Designing a nanobody against a Rhodococcus rhodnii tail assembly chaperone

A tryptophan on a helix, with leucine, methionine and charged side chains for company, is the most distinctive residue of this site on the tail assembly chaperone from Rhodococcus rhodnii. The binder is a nanobody, and each mutant is compared with its parent, the best design up to that point. All structures and effects described here are computed predictions, and none has been checked by experiment.

Target sequence: MAFRITPAFEADTIDIEIPLPGGKSITLELPQLGFVDPKIARAVDDWQTARFQEVQKTRDDLNKKRQPIIESDPAVTYPSPLDLMDRMLEHLDADAAVVVAGLSFREREQIWKHWNDESKVDAAKSSASSDSSTDEE

Starting nanobody: EVQLQESGGGLVQAGGSLRLSCAASGRTYSINAMGWFRQAPGKEREFVAEIFLIFGSTYYADSVKGRFTISRDNAKNTVYLQMNSLKPEDTAVYYCAAGNGVYMNPEYWGQGTQVTVSS

The two are predicted to dock like this:
Amino acid sequence: MAFRITPAFEADTIDIEIPLPGGKSITLELPQLGFVDPKIARAVDDWQTARFQEVQKTRDDLNKKRQPIIESDPAVTYPSPLDLMDRMLEHLDADAAVVVAGLSFREREQIWKHWNDESKVDAAKSSASSDSSTDEE
Amino acid sequence: EVQLQESGGGLVQAGGSLRLSCAASGRTYSINAMGWFRQAPGKEREFVAEIFLIFGSTYYADSVKGRFTISRDNAKNTVYLQMNSLKPEDTAVYYCAAGNGVYMNPEYWGQGTQVTVSS
Repeated sequence: MAFRITPAFEADTIDIEIPLPGGKSITLELPQLGFVDPKIARAVDDWQTARFQEVQKTRDDLNKKRQPIIESDPAVTYPSPLDLMDRMLEHLDADAAVVVAGLSFREREQIWKHWNDESKVDAAKSSASSDSSTDEE
Repeated sequence: EVQLQESGGGLVQAGGSLRLSCAASGRTYSINAMGWFRQAPGKEREFVAEIFLIFGSTYYADSVKGRFTISRDNAKNTVYLQMNSLKPEDTAVYYCAAGNGVYMNPEYWGQGTQVTVSS
């Protein structure tokens, strides 16, 4: 008796509506994070690794020159989950990526939170999923 | 805020195995990596292993490569450290850490769990 995997084409997508000015909206149809195309996953992971190294080098160079690190400067900012979200969207839906990149931090955070949370539910939807996670502290 | 809870520490004989767990709660979407550090008495806390949570890339300190394996269960917001071929020099308090890259930028820490390897 063989164990059957859940293929990506049977996994539910995660649909996210983004309201826009003028009563318009777009809808993202996203794969669960675990079902993202491996080529996309590798490209984003390679980007993250290179970006960490680049930021570390810039910070090290500033310290050697005894210059201050200004934490709001993009050149010294480590990649965040929202930065990874942006890179993933560029691969998944380039037009949607442009829209999302223009949203405020709180709007982008809501998208990421939902994508992240829904990707942790079973690929075939758990009937017993409960909200045991909290955003405390 | 993210809270981390370790478990699985204990006493084990050299050559044995132990599995540590770290469960994350709170704003877990705000971190992209989890991992482990350890601190032996009188020594500085040192990096052991990390896993990036979205796609699962792993990194290890040279001293544990081939013996330790970090893995994740994203549905449970939990990472594991499987420690095989344990040596007395692995004796330490093991701390779970989380952040945007754990090796370079740990932001959150657990309380620690003791691992003791007897000869």

Numbering runs sequentially along each chain and follows no antibody scheme. In the starting model, CDR1 places Tyr29 against the target's Trp112 and pairs Arg27 with the target's Glu109. CDR2 brings Ile54 and Phe55 to a nonpolar patch around the target's Met88, while CDR3 reaches the target's Phe52 and Tyr78. Both chains start with a phenylalanine at position 52, so take care to keep them apart.

1. F52R replaces the binder's Phe52, in CDR2, which rests against the target's Gln48. The substitution is predicted to be highly beneficial, and this mutant becomes the parent. Arginine keeps the Gln48 contact and adds a hydrogen bond to the target's Thr49. This stretch of helix is polar, so it probably suits a long side chain that can both lie along the surface and donate hydrogen bonds.

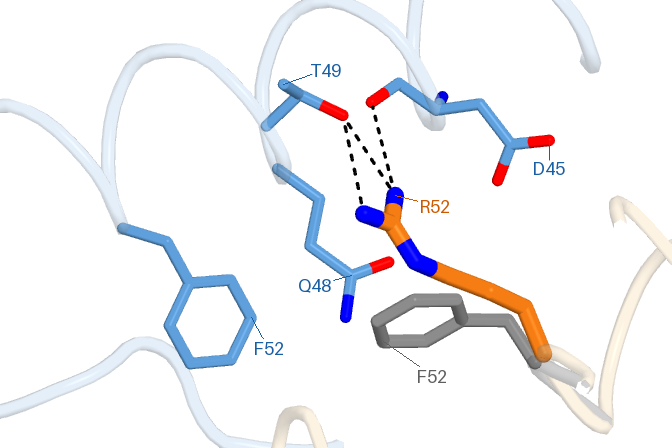
F52R, with the old side chain in gray, the new one in orange, and the target's Asp45, Gln48, Thr49 and Phe52 in blue. Only one of the repeated predictions is pictured each time, with dashes for its possible hydrogen bonds; the text counts only contacts that most of the models share.

2. Y29W and R52K are made together. In CDR1, Tyr29 lies against the target's Glu109, Trp112, Lys113 and Asn116, with a backbone hydrogen bond to Trp112, while the binder's Arg52 meets the target's Gln48 and Thr49. The mutant is expected to be a much weaker binder, and the parent stays. It cannot be placed reliably on the target, so there are no new contacts to interpret. Both substitutions look conservative, and this mutant alone cannot separate their effects.

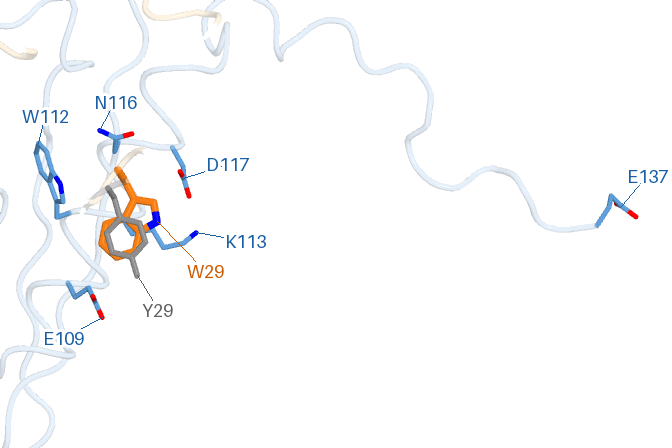
Y29W from the double mutant, with the target's Glu109, Trp112, Lys113 and Asn116.

3. Y29W is now made alone, enlarging the ring that sits among the target's Glu109, Trp112, Lys113 and Asn116. The change is predicted to be neutral, and the parent keeps its tyrosine. The new tryptophan gives up close packing with the target's Trp112 but retains the backbone hydrogen bond and the other contacts. Another aromatic ring therefore seems acceptable. This points to R52K, alone or in combination, as the problem in the previous mutant.

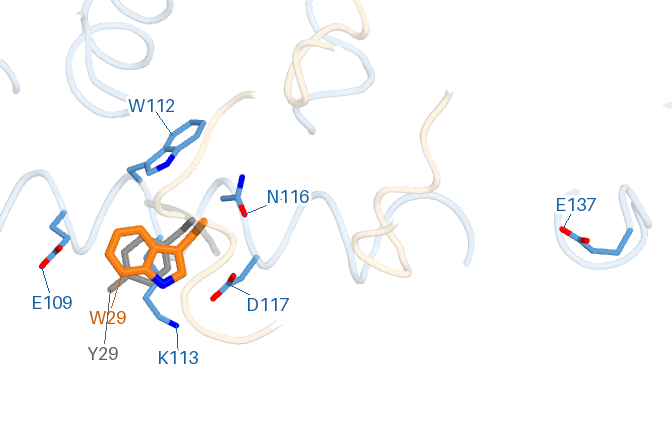
Y29W as a single substitution, with the target's Glu109, Trp112, Lys113 and Asn116.

4. R52Y exchanges the CDR2 arginine, which touches the target's Gln48 and hydrogen-bonds to Thr49, for tyrosine. A strongly deleterious effect is predicted, so Arg52 remains. No dependable binding arrangement emerges. Phenylalanine, tyrosine and, in a double mutant, lysine all fare worse than arginine here, which suggests that the reach and hydrogen-bonding geometry of its guanidinium group matter more than a ring or a positive charge alone.

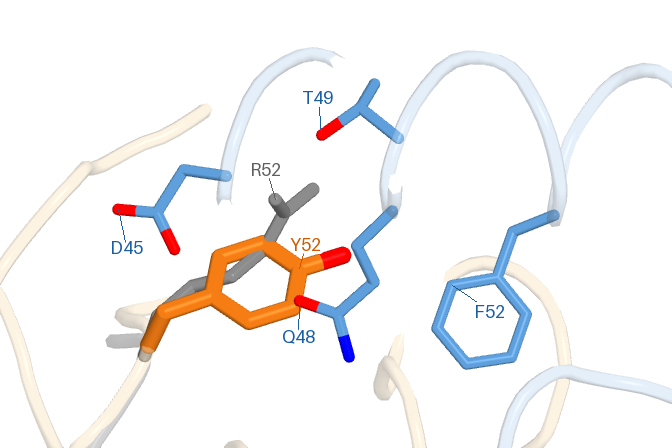
R52Y beside the target's Asp45, Gln48, Thr49 and Phe52.

5. S30N alters a CDR1 serine that only grazes the target's Pro81. This mutant is expected to be a weaker binder and is set aside. Asparagine brushes the target's Pro81 and Glu109, and contacts appear elsewhere: the binder's Arg52 hydrogen-bonds to the target's Gln48, and its Ile54 and Asn100 meet the target's Leu33 and Pro81, respectively. These gains do not explain the result, a reminder that added contacts need not mean a better design.

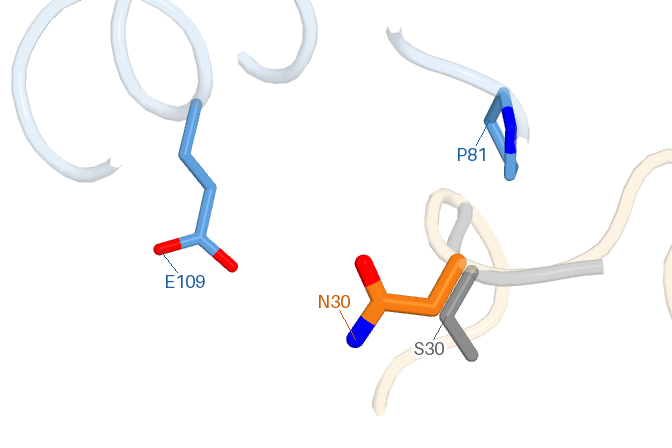
S30N near the target's Pro81 and Glu109.

6. T28S and F55L shrink side chains in CDR1 and CDR2. The binder's Thr28 lightly touches the target's Lys120, while its Phe55 covers the target's Val36, Ala41, Val44 and Met88. Together they are predicted to be highly deleterious, and neither is kept. The model finds no trustworthy placement for the mutant. Leucine may fill the nonpolar patch less well than a broad ring, but a contribution from T28S cannot be excluded.

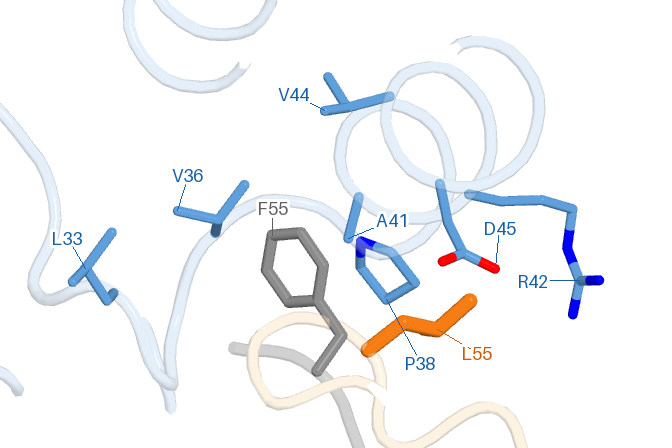
F55L with the target's Leu33, Val36, Pro38, Ala41, Arg42, Val44 and Asp45.

7. I31W and N100F put aromatic rings into CDR1 and CDR3. In the parent, Ile31 just reaches the target's Pro81, and Asn100 rests on the target's Pro79. The expected result is a weaker binder, so the parent is unchanged. The binder's Trp31 finds no lasting partner, while its Phe100 lies against the target's Gln48, Pro79, Ser80 and Pro81 and makes a backbone hydrogen bond to Gln48. The nanobody shifts, bringing CDR2 against the target's Asp45 but breaking CDR1's salt bridge to Glu109 and backbone hydrogen bond to Trp112. Those losses plausibly outweigh the gains, though neither substitution can be singled out.

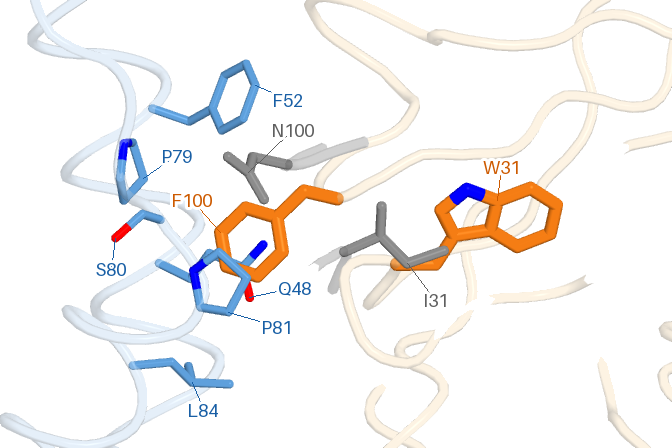
N100F and I31W with the target's Gln48, Phe52, Pro79, Ser80, Pro81 and Leu84.

8. Y29D puts a short acidic side chain in place of the CDR1 ring that contacts the target's Glu109, Trp112, Lys113 and Asn116. It is predicted to be strongly deleterious, and Tyr29 is retained. Aspartate makes only glancing contact with the target's Pro81 and Trp112. The likely cost is the lost ring surface, perhaps compounded by a negative charge near the target's Glu109.

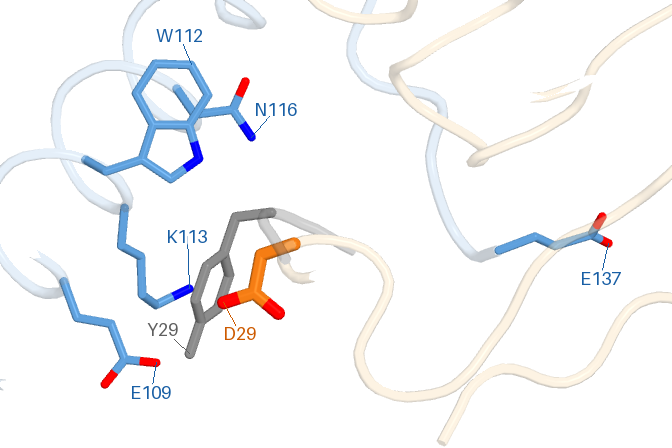
Y29D with the target's Glu109, Trp112, Lys113 and Asn116.

9. G101N and N105R both fall in CDR3, where Gly101 skims the target's Phe52 and Asn105 leans on the target's Tyr78. The pair is predicted to be beneficial, and both pass into the new parent. The binder's Asn101 now sits against Phe52, and its Arg105 keeps the Tyr78 contact. Elsewhere, the binder's Arg52 and the backbone of its Asn100 gain hydrogen bonds to the target's Gln48, while its Ile54 trades the target's Leu84 for Leu33. Larger side chains may cover the two target rings better, but the credit belongs to the pair.

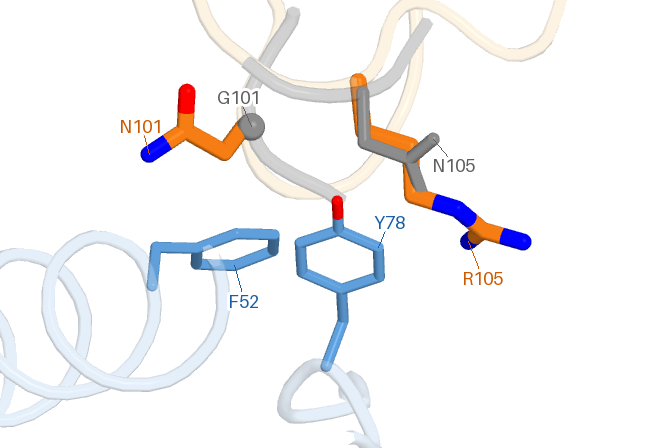
G101N and N105R with the target's Phe52 and Tyr78.

10. M104N replaces a CDR3 methionine that stretches across the target's Phe52, Gln53 and Gln56. The mutant is expected to bind more weakly and is not carried forward. Asparagine touches only Phe52. A short polar side chain probably offers too little nonpolar surface to span the ring and the neighboring glutamines.

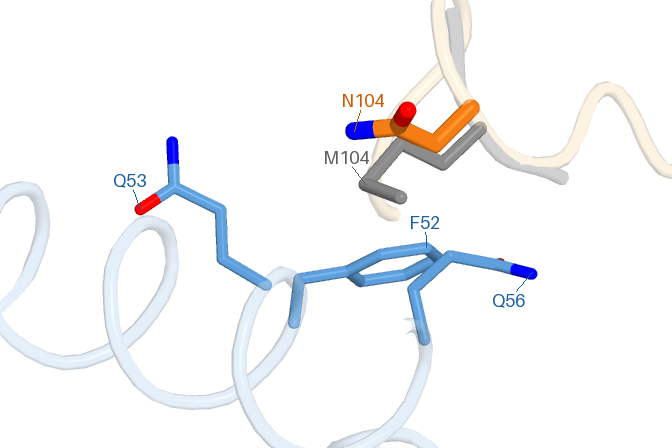
M104N with the target's Phe52, Gln53 and Gln56.

11. N100Q lengthens a CDR3 side chain by a methylene group. The parent's Asn100 contacts the target's Phe52 and Pro81, hydrogen-bonds to the backbone of Pro79, and uses its own backbone to bond with Gln48. A stronger binder is expected, and this mutant takes over as parent. Glutamine keeps the Phe52 and Pro81 contacts, drops the Pro79 bond, and now bonds to Gln48 through its side chain. The extra length seems to bring the amide to a better partner.

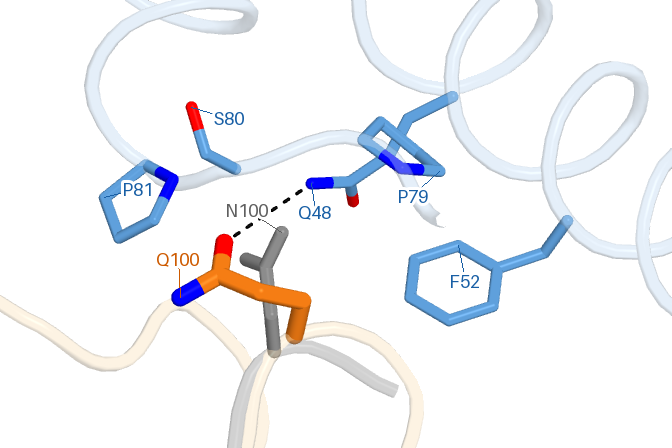
N100Q among the target's Gln48, Phe52, Pro79, Ser80 and Pro81.

12. S30P introduces proline at the CDR1 serine that lies at the edge of the target's Pro81. This substitution is predicted to be highly deleterious, so serine stays. The local contact remains faint, but the nanobody moves. Its Arg27 loses the salt bridge to the target's Glu109, and its Tyr29 loses the bond to Trp112 and the contact with Asn116, although its Phe55 gains the target's Val36. Proline may restrict the loop to an unsuitable shape. Since asparagine is also unfavorable, the small serine may matter mainly for loop conformation.

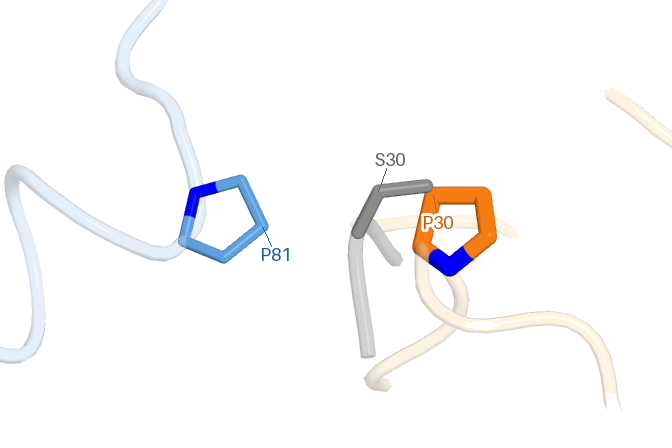
S30P beside the target's Pro81.

13. M104I swaps the CDR3 methionine, which in the current parent touches the target's Phe52 and Gln53, for a branched side chain. The substitution is predicted to be beneficial and joins the parent. Isoleucine holds both contacts and also reaches the target's Gln56. Read alongside M104N, this suggests that the position favors nonpolar bulk, and that the less flexible isoleucine presents it more steadily than methionine.

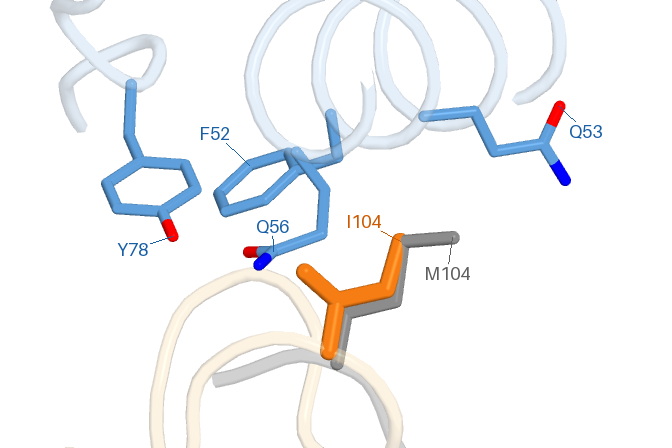
M104I with the target's Phe52, Gln53, Gln56 and Tyr78.

14. Y29M substitutes a flexible nonpolar chain for the CDR1 tyrosine, which now hydrogen-bonds to the target's Glu109 in addition to its contacts with Glu109, Trp112, Lys113 and Asn116. The mutant is expected to be a much weaker binder and is dropped. Methionine makes no persistent contact, and the nanobody settles differently. The salt bridges from its Arg27 and Arg52 to the target's Glu109 and Asp45 are lost, although Arg52 finds new hydrogen bonds. With tryptophan tolerated and aspartate and methionine disfavored, position 29 appears to need an aromatic ring.

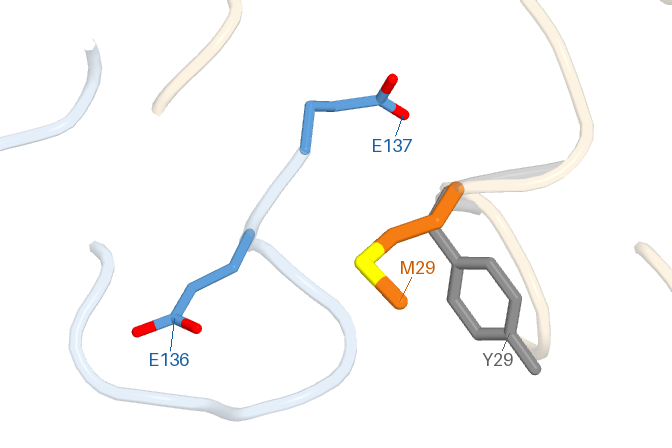
Y29M, with the old binder laid onto the new pose and the target's Glu136 and Glu137 drawn.

15. R105F places a ring where the CDR3 arginine lies against the target's Phe52 and Tyr78. The predicted effect is deleterious, and Arg105 is kept. Phenylalanine touches the same residues, while the binder's Tyr29 loses its packing against the target's Trp112. The local contacts do not explain the difference, though arginine's positive charge may interact favorably with the faces of the target's rings.

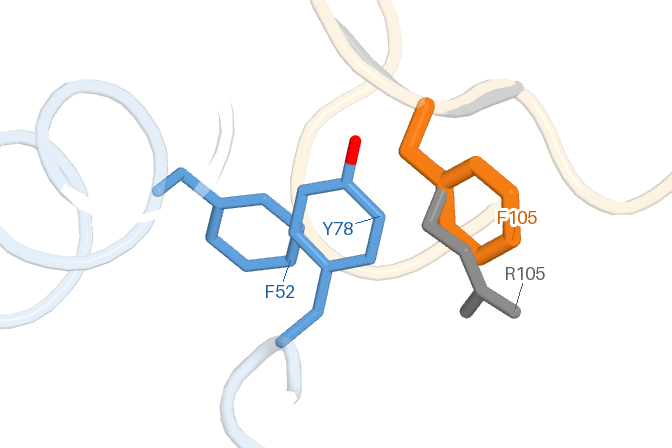
R105F with the target's Phe52 and Tyr78.

The best design overall is mutant 13, which carries F52R, N100Q, G101N, M104I and N105R. It is expected to be a much stronger binder than the starting nanobody, and its interface is modelled with confidence.

Final nanobody: EVQLQESGGGLVQAGGSLRLSCAASGRTYSINAMGWFRQAPGKEREFVAEIRLIFGSTYYADSVKGRFTISRDNAKNTVYLQMNSLKPEDTAVYYCAAGQNVYIRPEYWGQGTQVTVSS

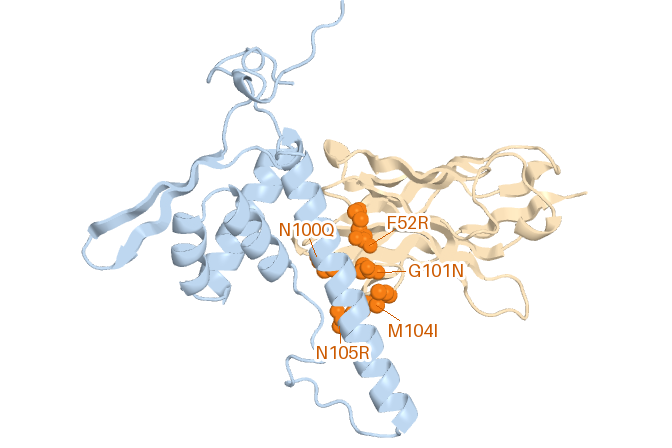
The final complex, with the target in pale blue, the binder in pale orange, and the side chains that differ from the start as orange spheres.

Around the target's Trp112, the predictions favor an aromatic ring at binder position 29, supported by a salt bridge from Arg27 to the target's Glu109 and by serine at position 30. In CDR2 they favor arginine at position 52, which in the final model engages the target's Asp45 and Thr49. Beside it, the binder's Ile54 meets the target's Leu33, Met88 and Trp112, and its Phe55 lies over the target's Ala41, Arg42 and Asp45.

In CDR3, the favored side chains gather around the target's Phe52: glutamine at position 100 to bond with the target's Gln48, a branched nonpolar residue at 104, and the pair Asn101 and Arg105. The predictions argue against aspartate or methionine at binder position 29, proline or asparagine at 30, a short polar residue at 104, and rings in place of Arg52 or Arg105. They also disfavor changes that gain contacts elsewhere while pulling CDR1 away from the target's Glu109 and Trp112.